Client: My target is an antibiotic biosynthesis monooxygenase from Actinomycetota: MSQILVVATLKIQDGKVDEAVAALTPVVEATHEEEGCLSYVLHRDINDPNTLVFVERWASQEALNGHMQQPHMLKLVELAGTMLAEPPQITFCESLGIGSSPKGSFDS

The starting nanobody, numbered sequentially along its chain, is: QLQLVESGGGLVQAGGSMRLSCAASRNVGKDWVGWHRQAPGKQRELVAKIYAEGIYYADSVKGRFTISRDNTKNTVYLQMNSLKVEDTAVYYCAAWVLSELQSYWGQGTQVTVSS

Structure prediction before any mutation:
């Protein structure tokens, strides 16, 4: 089963970033308890404090599909609709395995 | 997939009015739909959005612009009144389709406000 990487870019309305981080914190905590969540890390763009970026690793497509059905994810989608300045950009990736281990891949 | 097509842009004198339309290829009545604008050399900014029962306006347009949705026509409108030269920009319609968790952008329509 190939791991799935997800990069999700969330542009938050000006003045709402602290509220957004607070609302996302319990979602991150709940997501870390999901089987098949290999990593789920929230980042801030160092050049734009209103841009948040999730970088995620999922053990399989099935794990990712299960994640998308969790109550904490359904609640996140509801909250994001009120706080986003733009539709999110979400890219679903698999690593190409280019280069040497370990720098060229996340799995073994 | 979803297509979004903006129309209604053009040239207008300051103080005038204009209505933009964003026609969606299918129903977006429960989705996040917004109007954005990008002036030359500036970053794209949110002008107005409608999501669920909530409507948002940027401070720079509040009281002058009105967003509305006609779900029978799959169309979102931006009524722009009391237009100013600084409203000159390319206006884009965007949607976040919640059933797919997918984002879509239109091609944009030019609005030019002359003094």
């Amino acid at each position: 089963m190939s791991q799935i990487l997800v990069v999700a870019t969330l542009k938050i309305q000006d003045g709402k970033v602290d509220e957004a981080v607070a609302a996302l914190t319990p979602v991150v905590e709940a997501t870390h308890e999901e089987e098949g969540c290999l990593s789920y890390v929230l980042h801030r763009d160092i050049n734009d404090p209103n841009t948040l970026v999730f970088v995620e690793r999922w053990a399989s497509q099935e794990a990712l599909n299960g994640h998308m059905q969790q109550p904490h994810m359904l609640k996140l989608v509801e909250l994001a609709g009120t706080m986003l300045a733009e539709p999110p950009q979400i890219t679903f990736c698999e690593s190409l395995g280019i280069g040497s281990s370990p720098k060229g891949s996340f799995d073994s | 997939q979803l297509q979004l097509v903006e129309s209604g842009g053009g040239l207008v004198q300051a103080g005038g009015s204009m209505r933009l339309s964003c026609a969606a290829s299918r129903n977006v009545g429960k989705d996040w739909v917004g109007w954005h604008r990008q002036a030359p050399g500036k970053q794209r900014e949110l002008v107005a959005k409608i999501y669920a029962e909530g409507i948002y306006y940027a401070d720079s347009v509040k009281g002058r612009f009105t967003i509305s949705r006609d779900n029978t026509k799959n169309t979102v409108y931006l009524q722009m009144n009391s237009l100013k030269v600084e409203d000159t920009a390319v206006y884009y319609c965007a949607a976040w389709v919640l059933s797919e968790l997918q984002s879509y952008w239109g091609q944009g329509t030019q609005v030019t406000v002359s003094s």

How does it sit?

Consultant: All structures and binding changes here are computed predictions, unconfirmed by measurement. The nanobody covers a helix and the following loop. Its Trp32 rests on target Gly81, Glu86 and Pro87, while its Trp96 spans target Val77, Ala80, Leu84, Pro87 and Pro88. Binder His36, Lys49 and Ser103 hydrogen-bond to the target backbone at Ala85, Gly81 and Pro88 respectively, and binder Arg44 forms a salt bridge with target Glu86.

Client: Each step mutates the parent sequence, meaning the best nanobody so far. What do Tyr51→His in CDR2 and Leu101→Gln in CDR3 do?

Consultant: The pair ranks lower. In the parent, Tyr51 lies against target Gly81 and Leu101 against target Met68. The variant has no reliable placement. More polar side chains may suit these spots less well, but neither mutation is isolated.

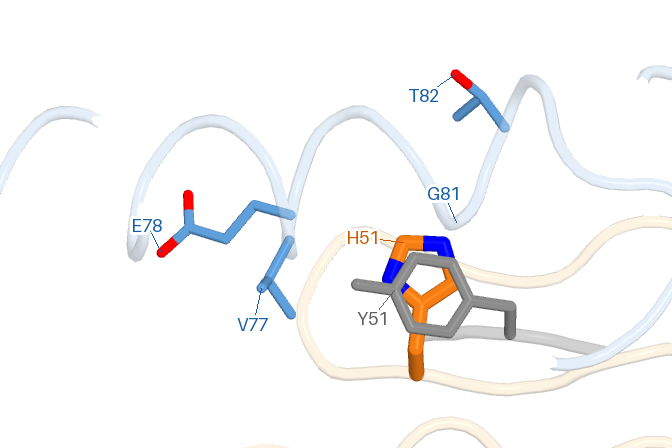
Tyr51→His near target Val77, Glu78, Gly81 and Thr82, with the old side chain gray, the new one orange and target residues blue. In every panel, a dashed line is a polar contact in that particular model; the description keeps to bonds found in a majority of the models.

Client: What about Gly54→Asp in CDR2 with Leu98→Ile in CDR3?

Consultant: Predicted affinity rises, and this becomes the parent sequence. Leu98 only grazed target Val77, whereas Ile98 settles against it. Asp54 brushes target Gly81 and Thr82, where glycine had no lasting contact. Isoleucine's branching may fit the helix better, though either mutation could be responsible.

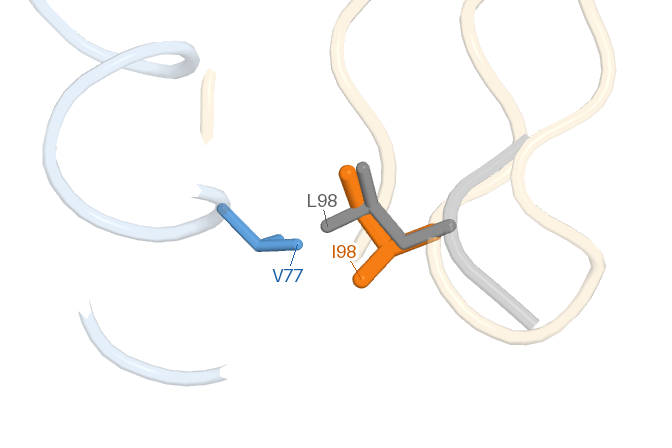
Leu98→Ile beside target Val77.

Client: And Lys49→Asp in CDR2 with Ser103→Phe in CDR3?

Consultant: That is a large predicted loss, with no dependable binding position. Both original residues hydrogen-bond to the target backbone. Aspartate is shorter than lysine and oppositely charged, and phenylalanine has no hydroxyl, so both bonds are probably forfeited.

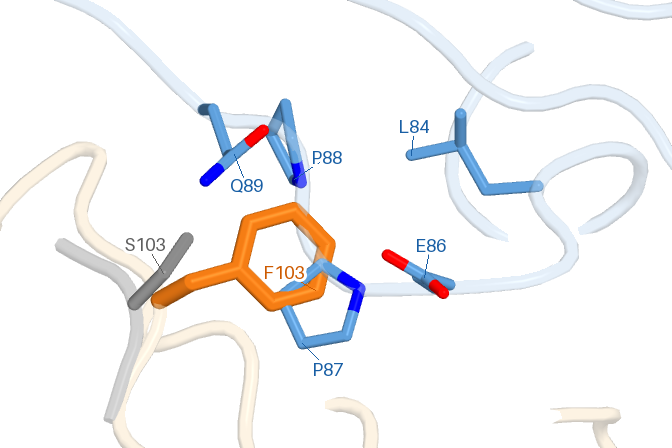
Ser103→Phe, overlaid on the parent's pose, near target Glu86, Pro87 and Pro88.

Client: How do Tyr56→Gly in CDR2 and Trp96→Leu in CDR3 fare?

Consultant: They rank far lower, and the complex is uncertain. Tyr56 leaned on target Gln13, and Trp96 bridged the target's helix and loop. Both replacements are smaller and presumably leave surface uncovered.

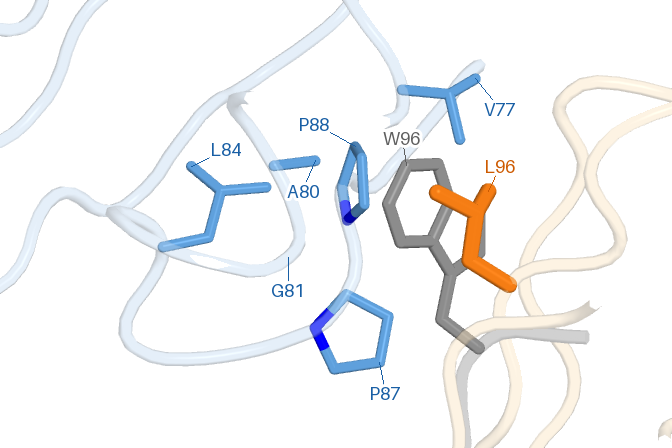
Trp96→Leu among target Val77, Ala80, Leu84, Pro87 and Pro88.

Client: What does Trp32→Phe in CDR1 do alone?

Consultant: The nanobody is far less likely to bind, by the model, and cannot be placed with confidence. In the parent, Trp32 hydrogen-bonds to the backbone of target Gly81 and covers target Ala85 through Pro87. Phenylalanine is smaller and lacks the ring NH, suggesting that aromatic character alone is insufficient.

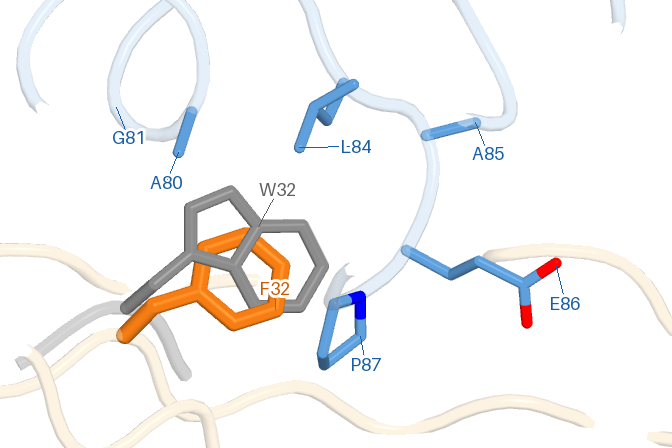
Trp32→Phe near target Gly81, Ala85, Glu86 and Pro87.

Client: And Ala94→Arg with Leu101→Ile, both in CDR3?

Consultant: Predicted affinity falls sharply. Arg94 touches target Pro87 as alanine did, while residue 101 moves from target Met68 to Ile90. Elsewhere, the binder loses the His36 hydrogen bond, the Arg44 salt bridge and Trp32's contact with target Pro87. Its Asp59 also nears the like charge of target Asp14. The bulky arginine may displace the loop, but this step cannot separate the mutations.

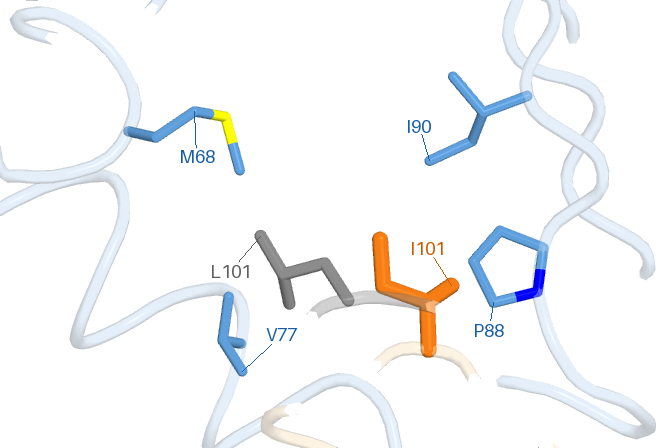
Leu101→Ile near target Met68, Val77, Pro88 and Ile90.

Client: What happens with Trp96→Phe and Leu101→Tyr?

Consultant: The result is a predicted loss. Tyr101 keeps target Met68 and adds Ile90 and Phe92, and binder Tyr51 reaches target Val77. But Phe96 meets only target Pro88 and Ile90, giving up the helix, and binder Trp32 and Lys49 lose their hydrogen bonds to target Gly81. The added packing apparently does not compensate.

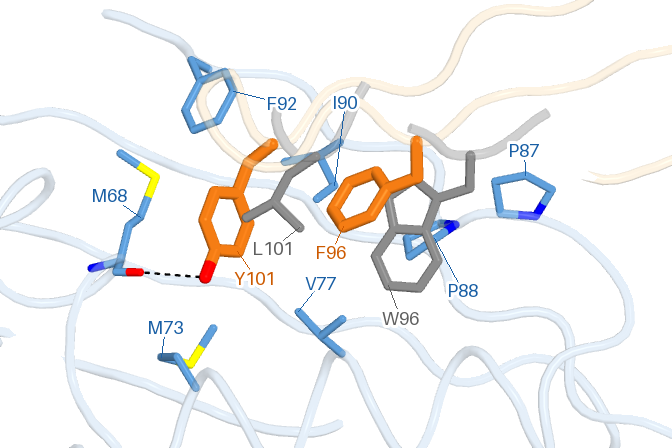
Trp96→Phe and Leu101→Tyr with target Met68, Val77, Pro88, Ile90 and Phe92.

Client: How about Tyr56→Asp?

Consultant: It ranks higher and joins the parent sequence. Tyrosine simply rested against target Gln13, whereas aspartate hydrogen-bonds to it and forms a salt bridge with target Lys16. A short acidic side chain seems to complement this polar, positive patch. Binder Trp32, His36 and Leu46 also gain contacts with target Leu84, Glu86 and Gln13 respectively.

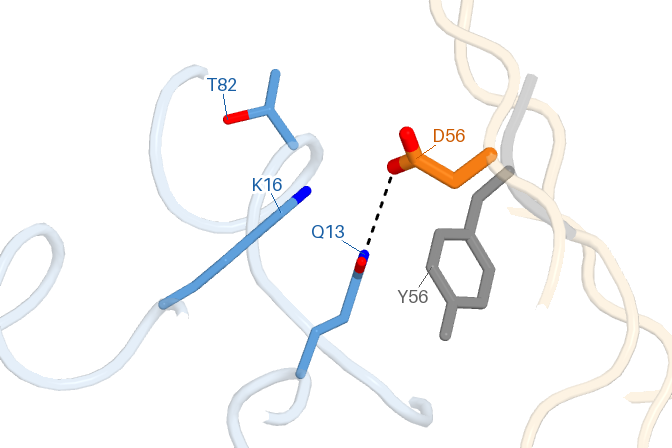
Tyr56→Asp with target Gln13, Lys16 and Thr82.

Client: And Asp56→Gly with Leu101→Tyr?

Consultant: That variant ranks far lower. Leu101 only skims the target in this parent, while Tyr101 nestles among target Val6, Leu64, Met68, Ile90 and Phe92 and hydrogen-bonds to target Glu56. However, binder Gly56 abandons target Gln13 and Lys16, and binder Trp32 and Leu46 lose their recently gained contacts. Losing aspartate may outweigh the new packing, or tyrosine may itself be costly.

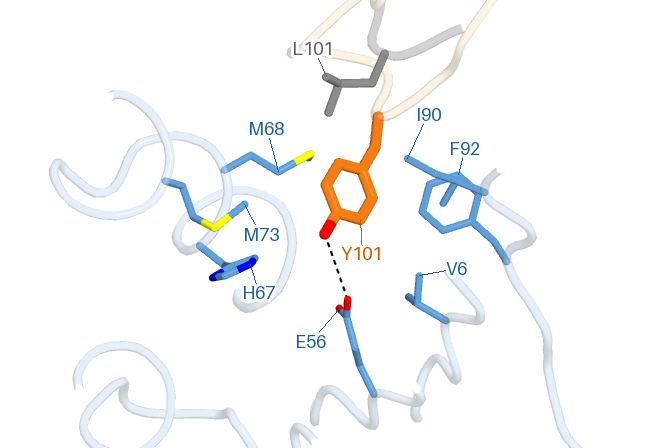
Leu101→Tyr among target Val6, Glu56, Met68, Ile90 and Phe92.

Client: What comes of Lys49→Asn with Ile98→Val?

Consultant: Predicted affinity falls steeply, and no trustworthy arrangement emerges. Lys49 reached the backbone of target Gly81, and Ile98 touched target Val77. Either shorter replacement might fail to reach its partner.

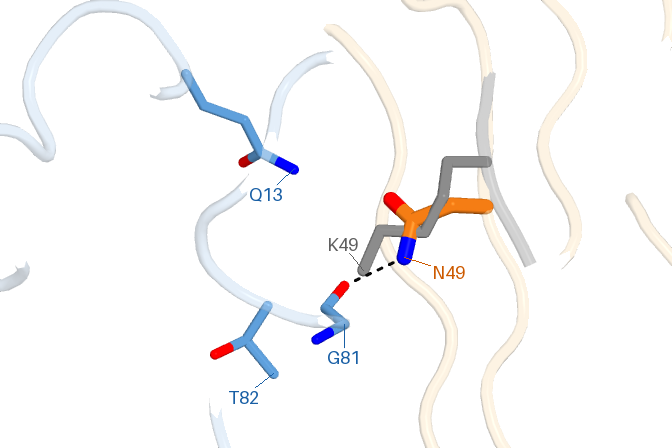
Lys49→Asn near target Gln13, Gly81 and Thr82.

Client: What about Trp32→Arg with Trp96→Leu?

Consultant: By the model, this variant is much less likely to bind, and its position is unresolved. Both tryptophans lay against target Leu84 and Pro87. A flexible charged chain and a smaller aliphatic one probably cannot reproduce those broad, flat surfaces.

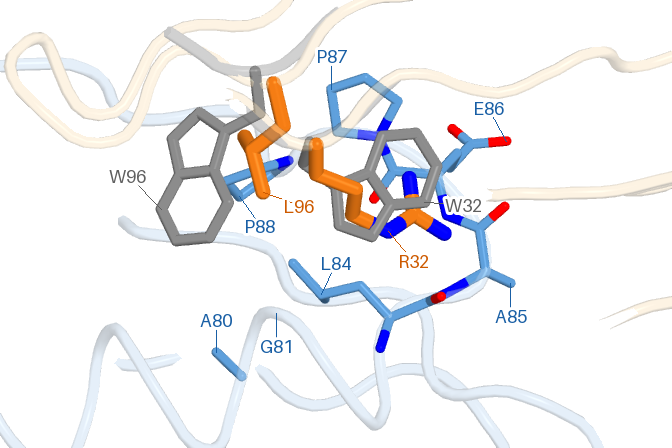
Trp32→Arg and Trp96→Leu, overlaid on the parent's pose, near target Gly81, Leu84 and Pro87.

Client: And Trp32→Gln by itself?

Consultant: It brings a large predicted loss, without a convincing complex. Glutamine could in principle donate tryptophan's hydrogen bond to target Gly81, but has no ring to lay along the loop. Together with the phenylalanine result, this suggests the position needs both breadth and a donor.

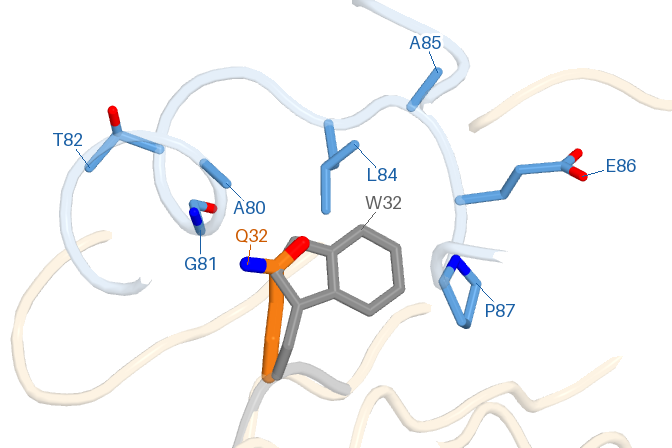
Trp32→Gln, overlaid on the parent's pose, with target Gly81 and Leu84 through Pro87.

Client: How does Ala95→Trp in CDR3 compare?

Consultant: It ranks lower. Either side chain makes only glancing contact with target Pro87, so the bulk adds no packing, and binder His36 loses contact with target Glu86. The cost may be indirect.

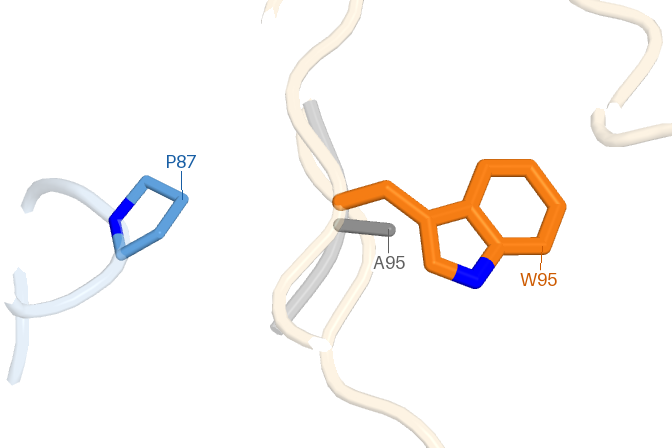
Ala95→Trp beside target Pro87.

Client: What does Ser103→Thr do?

Consultant: Predicted affinity falls a long way. Threonine keeps serine's contact with target Pro87 and its hydrogen bond to the backbone of target Pro88. Binder Trp32 loses target Leu84, but the contacts do not explain so large a drop.

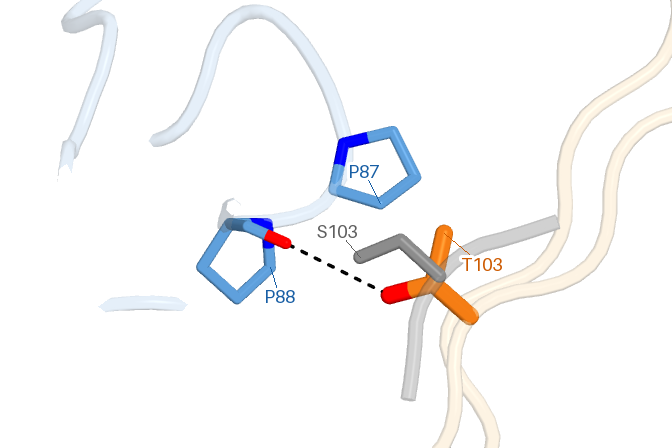
Ser103→Thr beside target Pro87 and Pro88.

Client: And Ser103→Val?

Consultant: This ranks far lower too, with no secure placement. Valine lacks the hydroxyl that bonds to target Pro88. Since threonine retains a hydroxyl and also fares poorly, there may be little room for anything larger than serine.

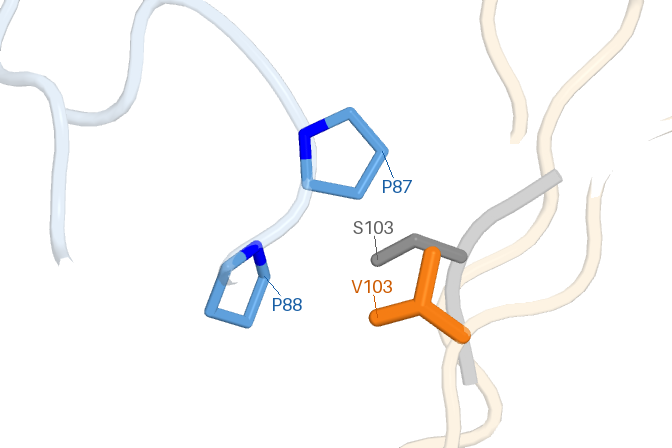
Ser103→Val beside target Pro87 and Pro88.

Client: What about Tyr51→Phe with Ala52→Lys in CDR2?

Consultant: They give a predicted gain, and both enter the parent sequence. Phe51 keeps tyrosine's contact with target Gly81 and adds target Glu78. Ala52 had no stable partner, whereas Lys52 forms a salt bridge with that same glutamate. Charge pairing plausibly helps, though the mutations' separate contributions are unknown.

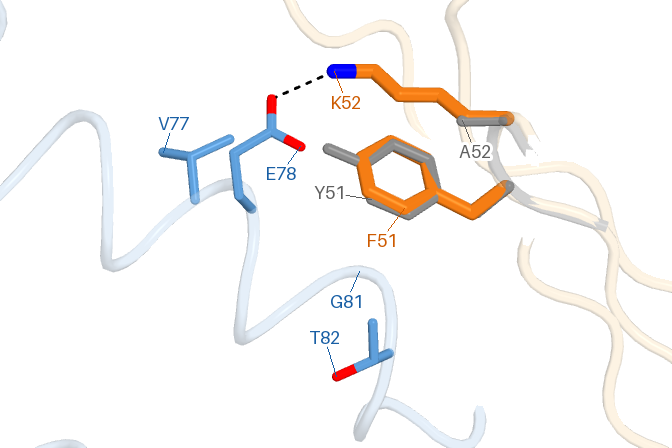
Tyr51→Phe and Ala52→Lys with target Val77, Glu78, Gly81 and Thr82.

Client: How does Asp54→Leu fare?

Consultant: The nanobody is less likely to bind, by the model. Both residues sit against target Thr82, but with leucine, binder Asp56 loses its bonds to target Gln13 and Lys16. Aspartate at 54 may help keep CDR2 suitably positioned.

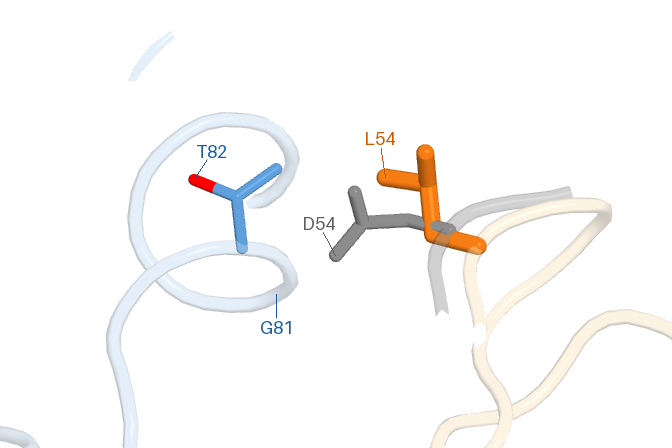
Asp54→Leu near target Gly81 and Thr82.

Client: And Lys49→His with Trp96→Met?

Consultant: The predicted loss is large, and the binding geometry is uncertain. Histidine may not match lysine's reach to target Gly81, and methionine probably covers less of tryptophan's patch between target Val77 and Pro88. Either could account for it.

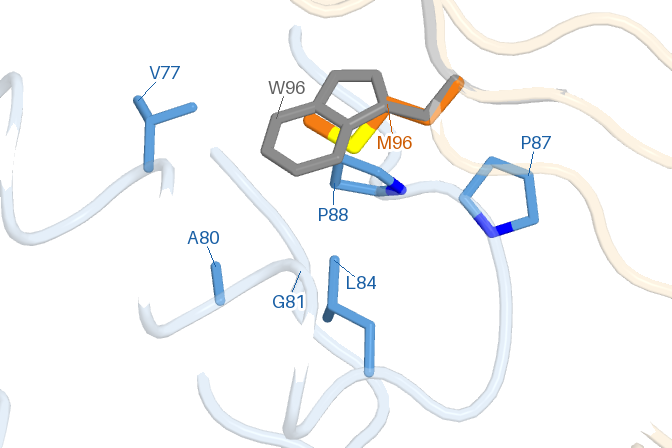
Trp96→Met, overlaid on the parent's pose, among target Val77, Ala80, Leu84, Pro87 and Pro88.

Client: Which design ranks highest overall?

Consultant: The one carrying Tyr51→Phe, Ala52→Lys, Gly54→Asp, Tyr56→Asp and Leu98→Ile. It ranks far above the start and has a confidently predicted interface: QLQLVESGGGLVQAGGSMRLSCAASRNVGKDWVGWHRQAPGKQRELVAKIFKEDIDYADSVKGRFTISRDNTKNTVYLQMNSLKVEDTAVYYCAAWVISELQSYWGQGTQVTVSS

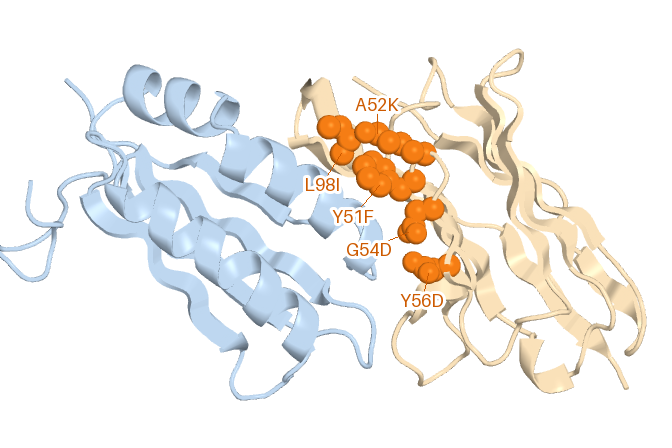
The whole final complex, with the target pale blue, the binder pale orange and side chains that differ from the start as orange spheres.

Client: What does this target want from a binder?

Consultant: The predictions favor tryptophans at binder positions 32 and 96, covering the target's helix and proline-containing loop. Around them, they favor binder His36, Lys49 and a small Ser103 bonding to exposed target backbone, with Ile98 and Leu101 on the hydrophobic edge. Trp32 and Ser103 have the most direct support, since positions 49, 96, 98 and 101 change only in pairs and His36 is never varied.

At the rim, they favor complementary charges: binder Asp56 facing target Lys16, binder Lys52 facing target Glu78, and the unchanged binder Arg44 facing target Glu86. Binder Phe51 and Asp54 line the helix. The predictions argue against replacing either tryptophan, shortening Lys49, enlarging positions 94, 95 or 103, putting leucine at 54, or trading established polar bonds for extra packing at 101.